Designing a minibinder against a Rap1a immunity protein domain

How can a small helical protein cover a surface that mixes tyrosine rings with acidic side chains? Rings invite nonpolar contact, whereas charges are costly to bury without partners. This site belongs to a Rap1a immunity protein domain-containing protein from Alphaproteobacteria.

Target sequence: MILAGGMIVSSTGAAQALTADDVLNNMTTDQRYSYIAGVVGGLAYSRYLREQPDQAGMSCIYDWYHDAETDSWPQIATWFARHPDRQVEPLLYVLIKRECGE

Starting 79-residue binder: NPGESPEEEFQRLAVEKLRRNLRKLLAKSPLSTPEVLAKLESPENVAEGTRAVLVMRMQGKTLQEIADRLAIFLKRMPQ

Backbone model:
């Protein structure tokens, strides 16, 4: 006999933290660009707010990521490949700290 | 700028930096005519050009090839 009790099935679709491996290997190039650009933009905005009216920190982050002469993508890809199980945000923060300080 | 929020100021500064970076790259291409450069006055075109450049960098294209393709891409965009 099946009782029509309120059986609650808990489905934890917890959002998984995006790892470096997810970004390198489980995304299209368009998704990869969008995700990394969002993280870098957020770090640049946070730096801008904290350091107003000094814009040098924000500018350094933007130039590091976007300036073709800096060519940050190989740096990012190499760093992510060394730490495939780590979260993307802390990994990008480390690179930005190395390039642009705190 | 009076009446500009911190968020608006950041966006304006960011767009200007991106525009400058795209102009530096376009300077490498003989396809970068004044018509192409004028497309960068639009912030939307700056954003789309920046996206295109970074996608091509992730695809491993050379800077010369990226500059040439960026010029072609911008020529097709509205002003």

All structures and binding effects here are computed rather than measured. Each mutant is built on and compared with the running best, initially the starting binder, and only improvements carry forward. Residues belong to the binder unless marked as the target's.

Problem 1. Should Phe10→Arg be considered a gain-of-binding mutant? Solution. No, predicted binding falls sharply. In helix 1, Phe10 nestles among target Ala44, Tyr45, Tyr48, Met58 and Tyr62. Arginine only grazes target Gln55, the binder shifts, and Glu9 loses target Tyr48. This largely nonpolar pocket probably accommodates a charge poorly.

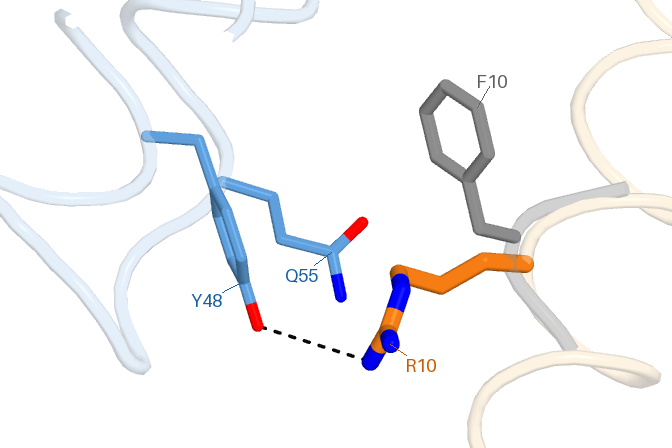
Phe10→Arg near target Tyr48 and Gln55 (blue), with the old side chain gray, the new one orange and the old binder overlaid on the new pose. Each close-up shows one of several predicted models, with close polar atoms joined by dashes; the description keeps to bonds found in a majority of the models.

Problem 2. Does binding survive Leu13→Phe/Arg57→Gln intact? Solution. Yes, it is predicted to hold. Position 13 keeps target Gln55 and trades target Met58 for Tyr48. In helix 3, position 57 exchanges its bonds to target Asp71 and the Tyr65 backbone for a hydrogen bond to the target's Ala68 backbone. New polar contacts elsewhere may compensate.

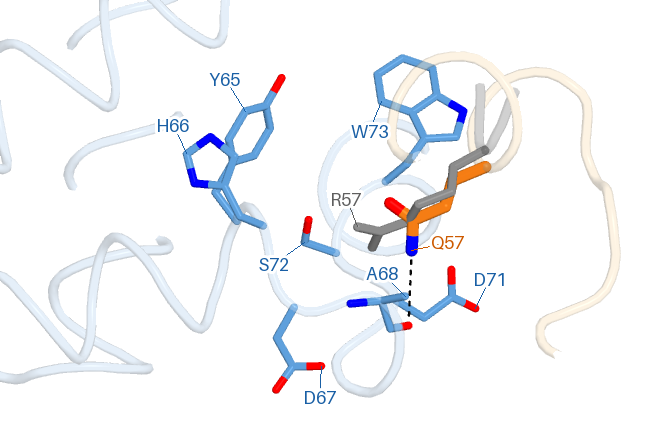
Arg57→Gln with target Tyr65, Ala68 and Asp71.

Problem 3. Evaluate Phe10→Trp/Lys24→His: better binder, worse binder, or equivalent? Solution. Worse, by prediction. Tryptophan touches the same pocket residues as phenylalanine, while His24 loses lysine's salt bridge to target Asp67. Either crowding by the larger ring or the missing charge pair could be responsible.

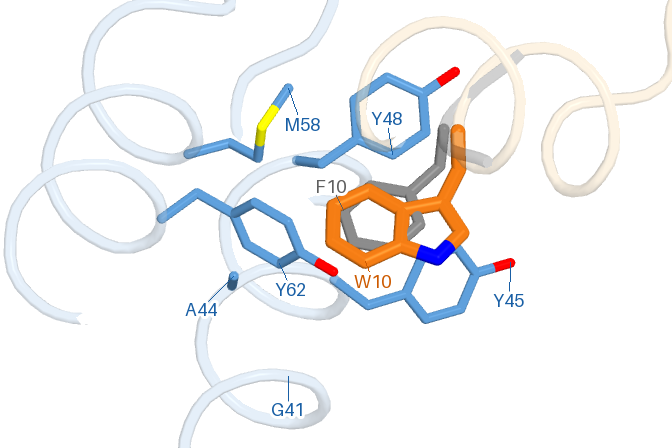
Phe10→Trp with target Tyr45, Tyr48, Met58 and Tyr62.

Problem 4. Should Glu7→Pro/Arg57→His count as a gain of binding? Solution. No, the predicted loss is large. Proline forfeits a hydrogen bond to target Tyr45 and may disturb helix 1. His57 hydrogen-bonds to target Asp71 in place of a salt bridge and releases the target's Tyr65 backbone.

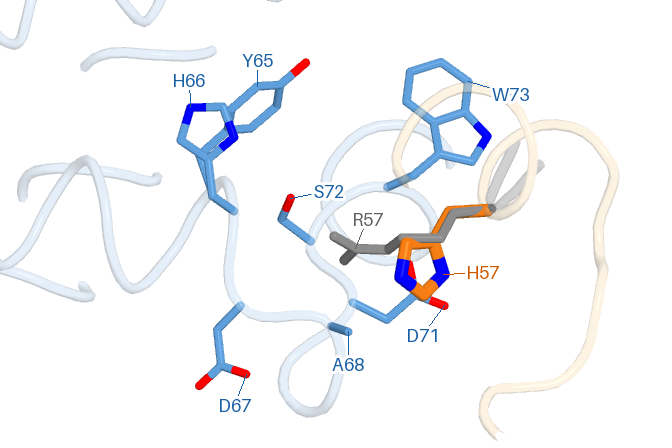
Arg57→His with target Tyr65 and Asp71.

Problem 5. Does binding survive Arg51→Phe/Met58→Tyr intact? Solution. No, modelled binding weakens. Phe51 loses the salt bridge to target Asp30 and contact with target Tyr33. Tyr58 hydrogen-bonds to target Arg32, but Val55 parts from target Thr29. The added rings may fit this face of helix 3 poorly.

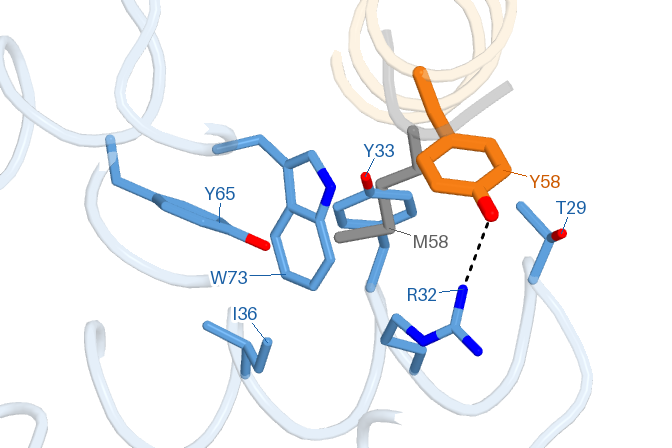
Binder Met58→Tyr with target Thr29, Arg32, Tyr33 and Trp73.

Problem 6. Evaluate Leu54→Asn/Arg57→Lys: better, worse, or equivalent? Solution. Better in predicted binding, making this the running best. Asn54 stays against target Tyr33 and swaps contact with target Tyr65 for a hydrogen bond to target His66. Lys57 leaves target Asp71 but bonds to the target backbone at both Tyr65 and Asp67. The new polar pairing plausibly helps, though neither mutation can take sole credit.

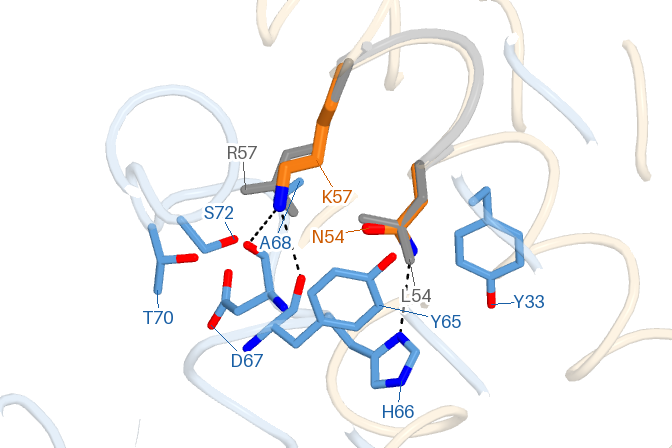
Leu54→Asn/Arg57→Lys with target Tyr33, Tyr65, His66 and Asp67.

Problem 7. Is Glu9→Arg/Ala14→Val a gain-of-binding mutant? Solution. No, the prediction is neutral. Arg9 still hydrogen-bonds to target Tyr48, and Val14, like alanine, touches target Tyr62. A tyrosine hydroxyl can donate or accept hydrogen bonds, which may explain why reversing the charge is tolerated.

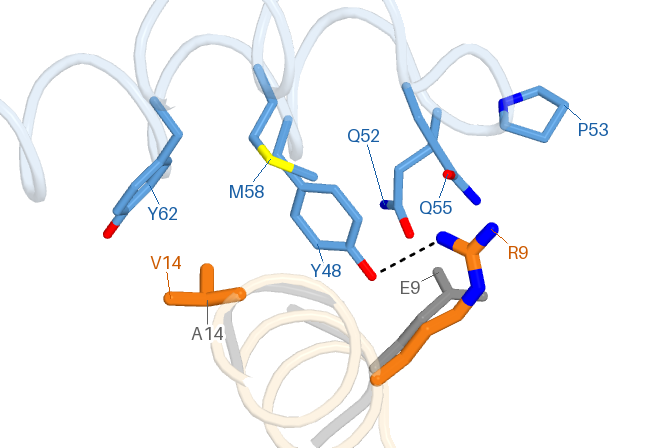
Glu9→Arg/Ala14→Val with target Tyr48 and Tyr62.

Problem 8. Does binding survive Asn54→Met intact? Solution. Yes, computed binding is similar. Methionine gives up the hydrogen bond to target His66 and lies against target Tyr33 and Tyr65, so nonpolar contact apparently substitutes for it.

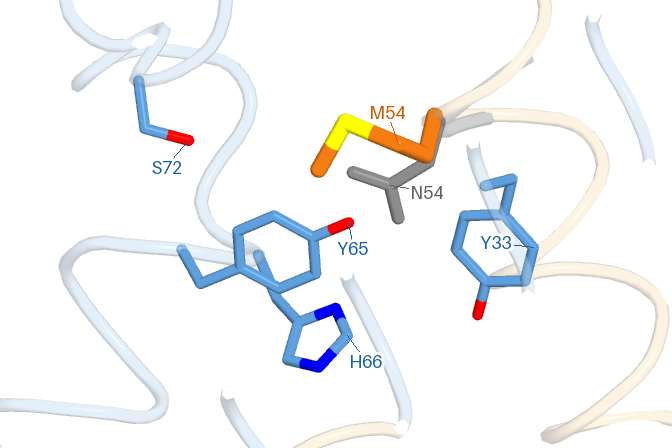
Asn54→Met with target Tyr33, Tyr65 and His66.

Problem 9. Evaluate Arg51→Lys: better, worse, or equivalent? Solution. Equivalent, as modelled. In the running best, Arg51 touches target Tyr33 and hydrogen-bonds to target Ser34. Lysine keeps the ring contact and forms a salt bridge with target Asp30 instead, seemingly an even trade.

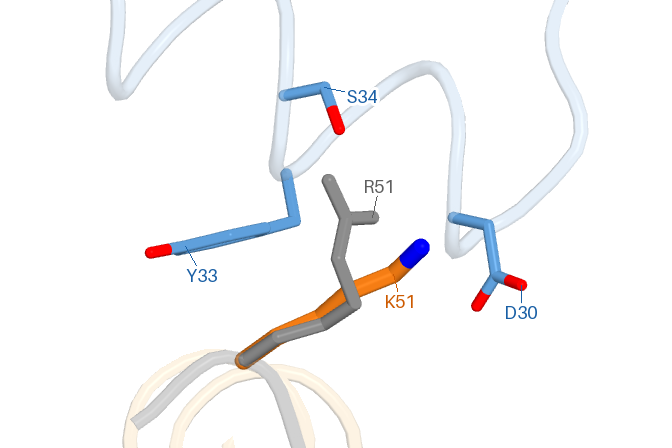
Arg51→Lys with target Asp30, Tyr33 and Ser34.

Problem 10. Should Leu13→Pro/Asn54→Gln count as a gain of binding? Solution. No, predicted binding drops steeply. Gln54 moves its hydrogen bond from target His66 to the target's Tyr65 backbone. Pro13 still meets target Gln55, but Pro6 and Glu9 lose their hold on target Tyr48. Proline lacks a backbone amide hydrogen, so a distorted helix 1 is a plausible cause.

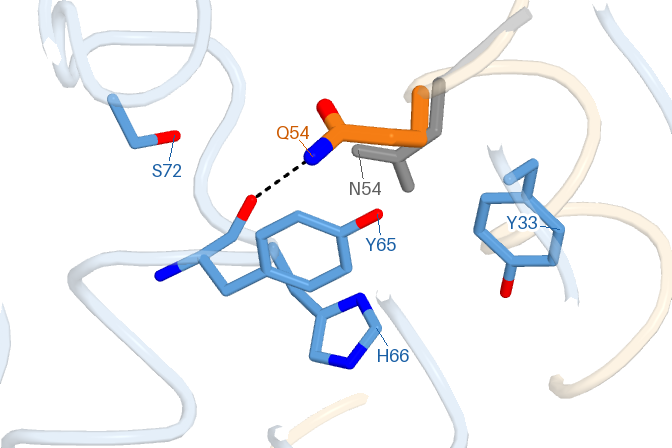
Asn54→Gln with target Tyr33, Tyr65 and His66.

Problem 11. Does binding survive Arg51→Ala intact? Solution. Yes, the prediction hardly moves. Alanine retains contact with target Tyr33 without bonding to target Ser34, suggesting that a long, charged side chain is dispensable here.

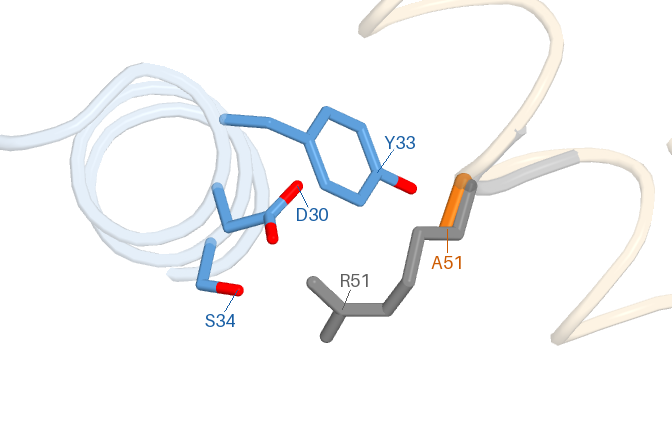
Arg51→Ala with target Asp30, Tyr33 and Ser34.

Problem 12. Evaluate Glu7→Trp/Lys57→Arg: better, worse, or equivalent? Solution. A better predicted binder, and the new running best. Trp7 rests against target Tyr45, which glutamate by now only brushes. Arg57 keeps the bond to the target's Tyr65 backbone and replaces that to target Asp67 with bonds to target Thr70 and Ser72. Aromatic contact and arginine's branched hydrogen-bonding group may both contribute.

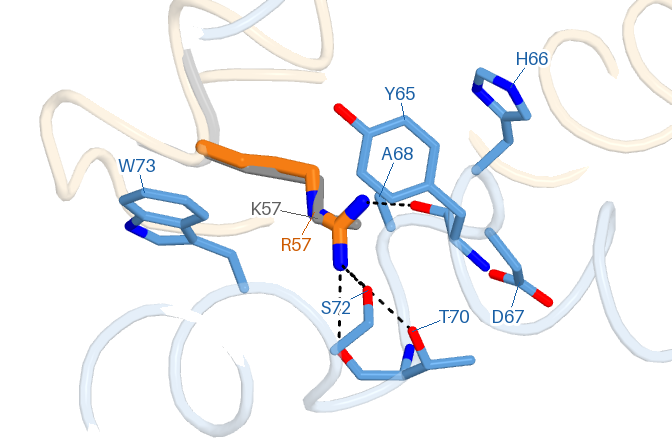
Lys57→Arg with target Tyr65, Thr70 and Ser72.

Problem 13. Is Pro6→Asp/Trp7→Glu a gain-of-binding mutant? Solution. No, computed binding stays level. Glu7 loses most contact with target Tyr45, while Asp6 keeps the backbone bond to target Tyr48, touches target Leu49 and hydrogen-bonds to target Gln52. Either these changes cancel or tryptophan contributes little.

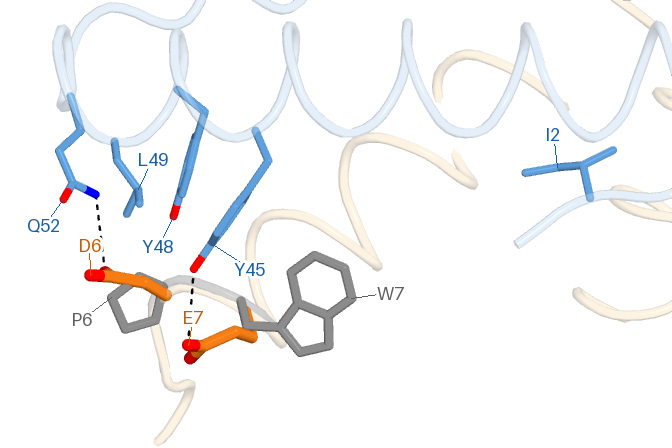
Pro6→Asp/Trp7→Glu with target Tyr45, Tyr48, Leu49 and Gln52.

Problem 14. Does binding survive Gln11→Val intact? Solution. Yes, it is expected to. Neither side chain makes lasting contact with the target, which probably explains the tolerance at this helix 1 position.

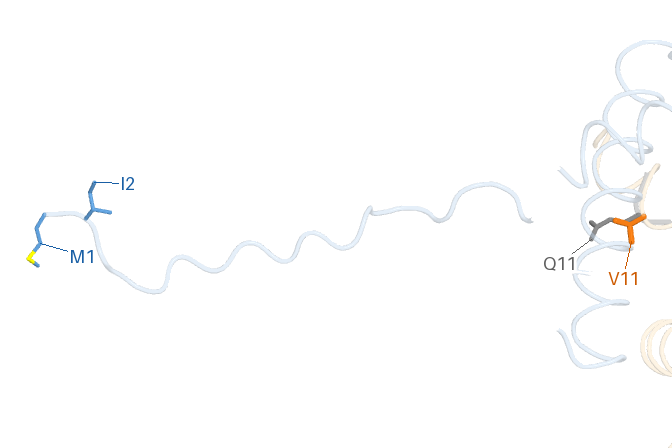
Gln11→Val with target Met1 and Ile2.

Problem 15. Evaluate Phe10→Gly/Thr50→Tyr: better, worse, or equivalent? Solution. Far worse, by prediction. The binder cannot be placed reliably, so its new contacts are unknown. Glycine removes the pocket-filling ring and may loosen helix 1, although replacing Thr50, which touches target His66, could also hurt.

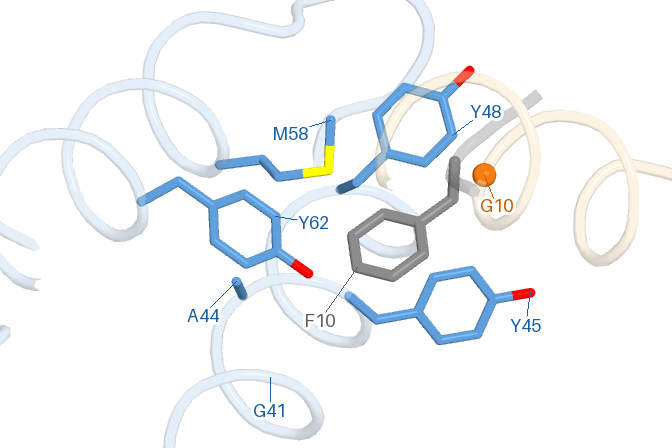
Phe10→Gly with target Tyr45, Tyr48, Met58 and Tyr62.

Problem 16. Should Ala47→Glu/Val53→Phe count as a gain of binding? Solution. No, modelled binding is neutral. Position 47 has no persistent target partner either way. Phe53 meets target Ala68 more fully and Arg57 gains a salt bridge to target Asp71, but contacts lost by Asn21 and Leu25 may offset this.

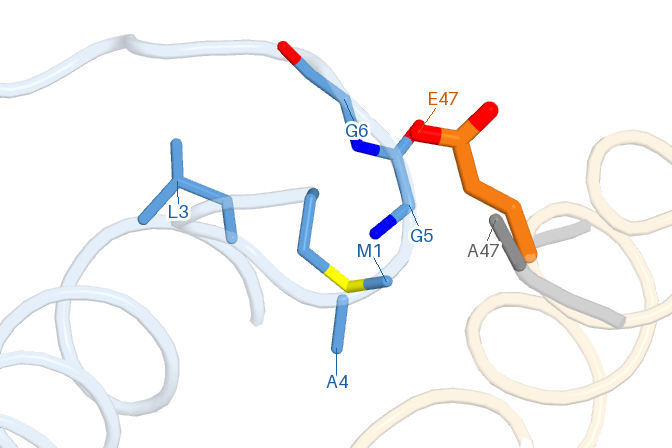
Ala47→Glu with target Met1, Leu3 and Ala4.

Problem 17. Does binding survive Leu13→Val intact? Solution. Yes, predicted binding is about the same. Valine reaches target Gln55 and Met58 as leucine does, so a smaller nonpolar group seems sufficient, even though Lys17 loses its hydrogen bond to target Ser59.

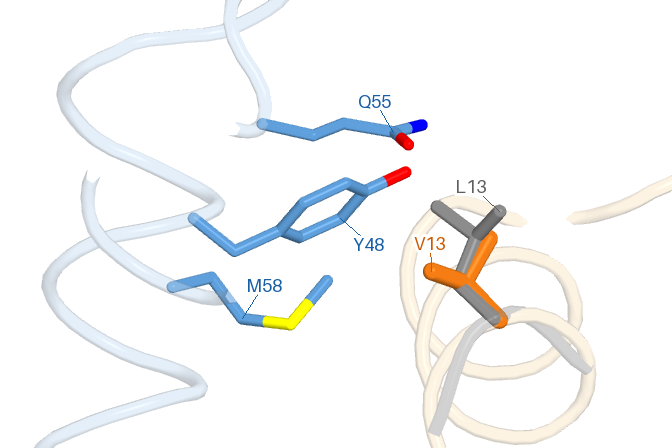
Leu13→Val with target Tyr48, Gln55 and Met58.

Problem 18. Evaluate Asn21→Ile: better, worse, or equivalent? Solution. Better, as computed, and it becomes the running best. In helix 1, isoleucine gives up a hydrogen bond to target Asp63, keeps contact with target Asp67 and adds target His66. Covering the histidine is probably worth more than a bond that comes and goes among mutants.

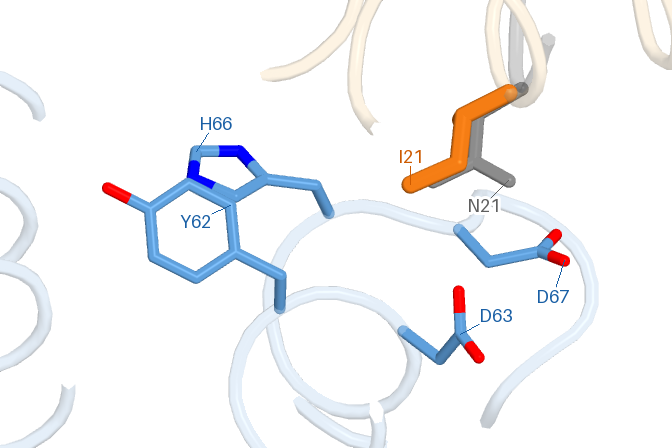
Asn21→Ile with target Asp63, His66 and Asp67.

This last mutant is the overall best and is predicted to bind far better than the start. It carries Glu7→Trp/Asn21→Ile/Leu54→Asn, with position 57 back at arginine.

Final sequence: NPGESPWEEFQRLAVEKLRRILRKLLAKSPLSTPEVLAKLESPENVAEGTRAVNVMRMQGKTLQEIADRLAIFLKRMPQ

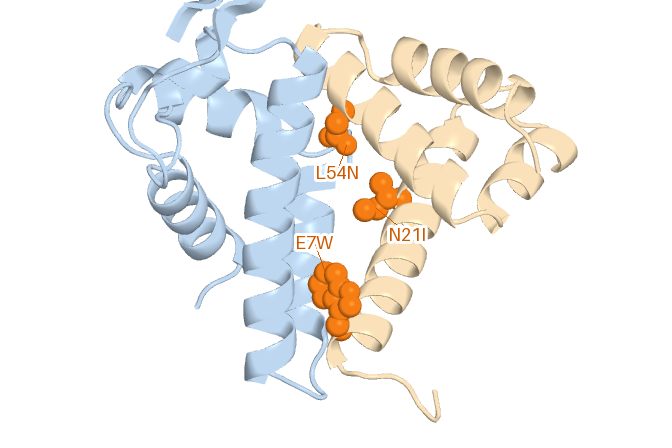
The final complex, with the target pale blue, the binder pale orange and side chains differing from the start as orange spheres.

The predictions favor a helix 1 that seats Phe10 among target Ala44, Tyr45, Tyr48, Met58 and Tyr62, supported by nonpolar side chains at 13, 14 and 18. Isoleucine at 21, against target His66, gives the only gain traced to a single mutation, while Trp7 is a less certain help. Along the same helix and just beyond position 24, positive charge meets the target's acids: Lys17, Lys24 and Lys28 form salt bridges with target Asp63, Asp67 and Glu69.

On helix 3, they favor a long hydrogen-bond donor such as arginine or lysine at 57, facing the target backbone around Tyr65, and asparagine or methionine at 54, beside target Tyr33. Binder Met58 covers target Tyr33 and Trp73, while positions 11 and 47 appear permissive and 51 accepts lysine or alanine. The predictions argue most clearly against removing the ring at 10. On the weaker evidence of paired mutations, they also disfavor proline at 7 or 13, histidine at 57, Trp10 combined with His24, and aromatic rings at both 51 and 58.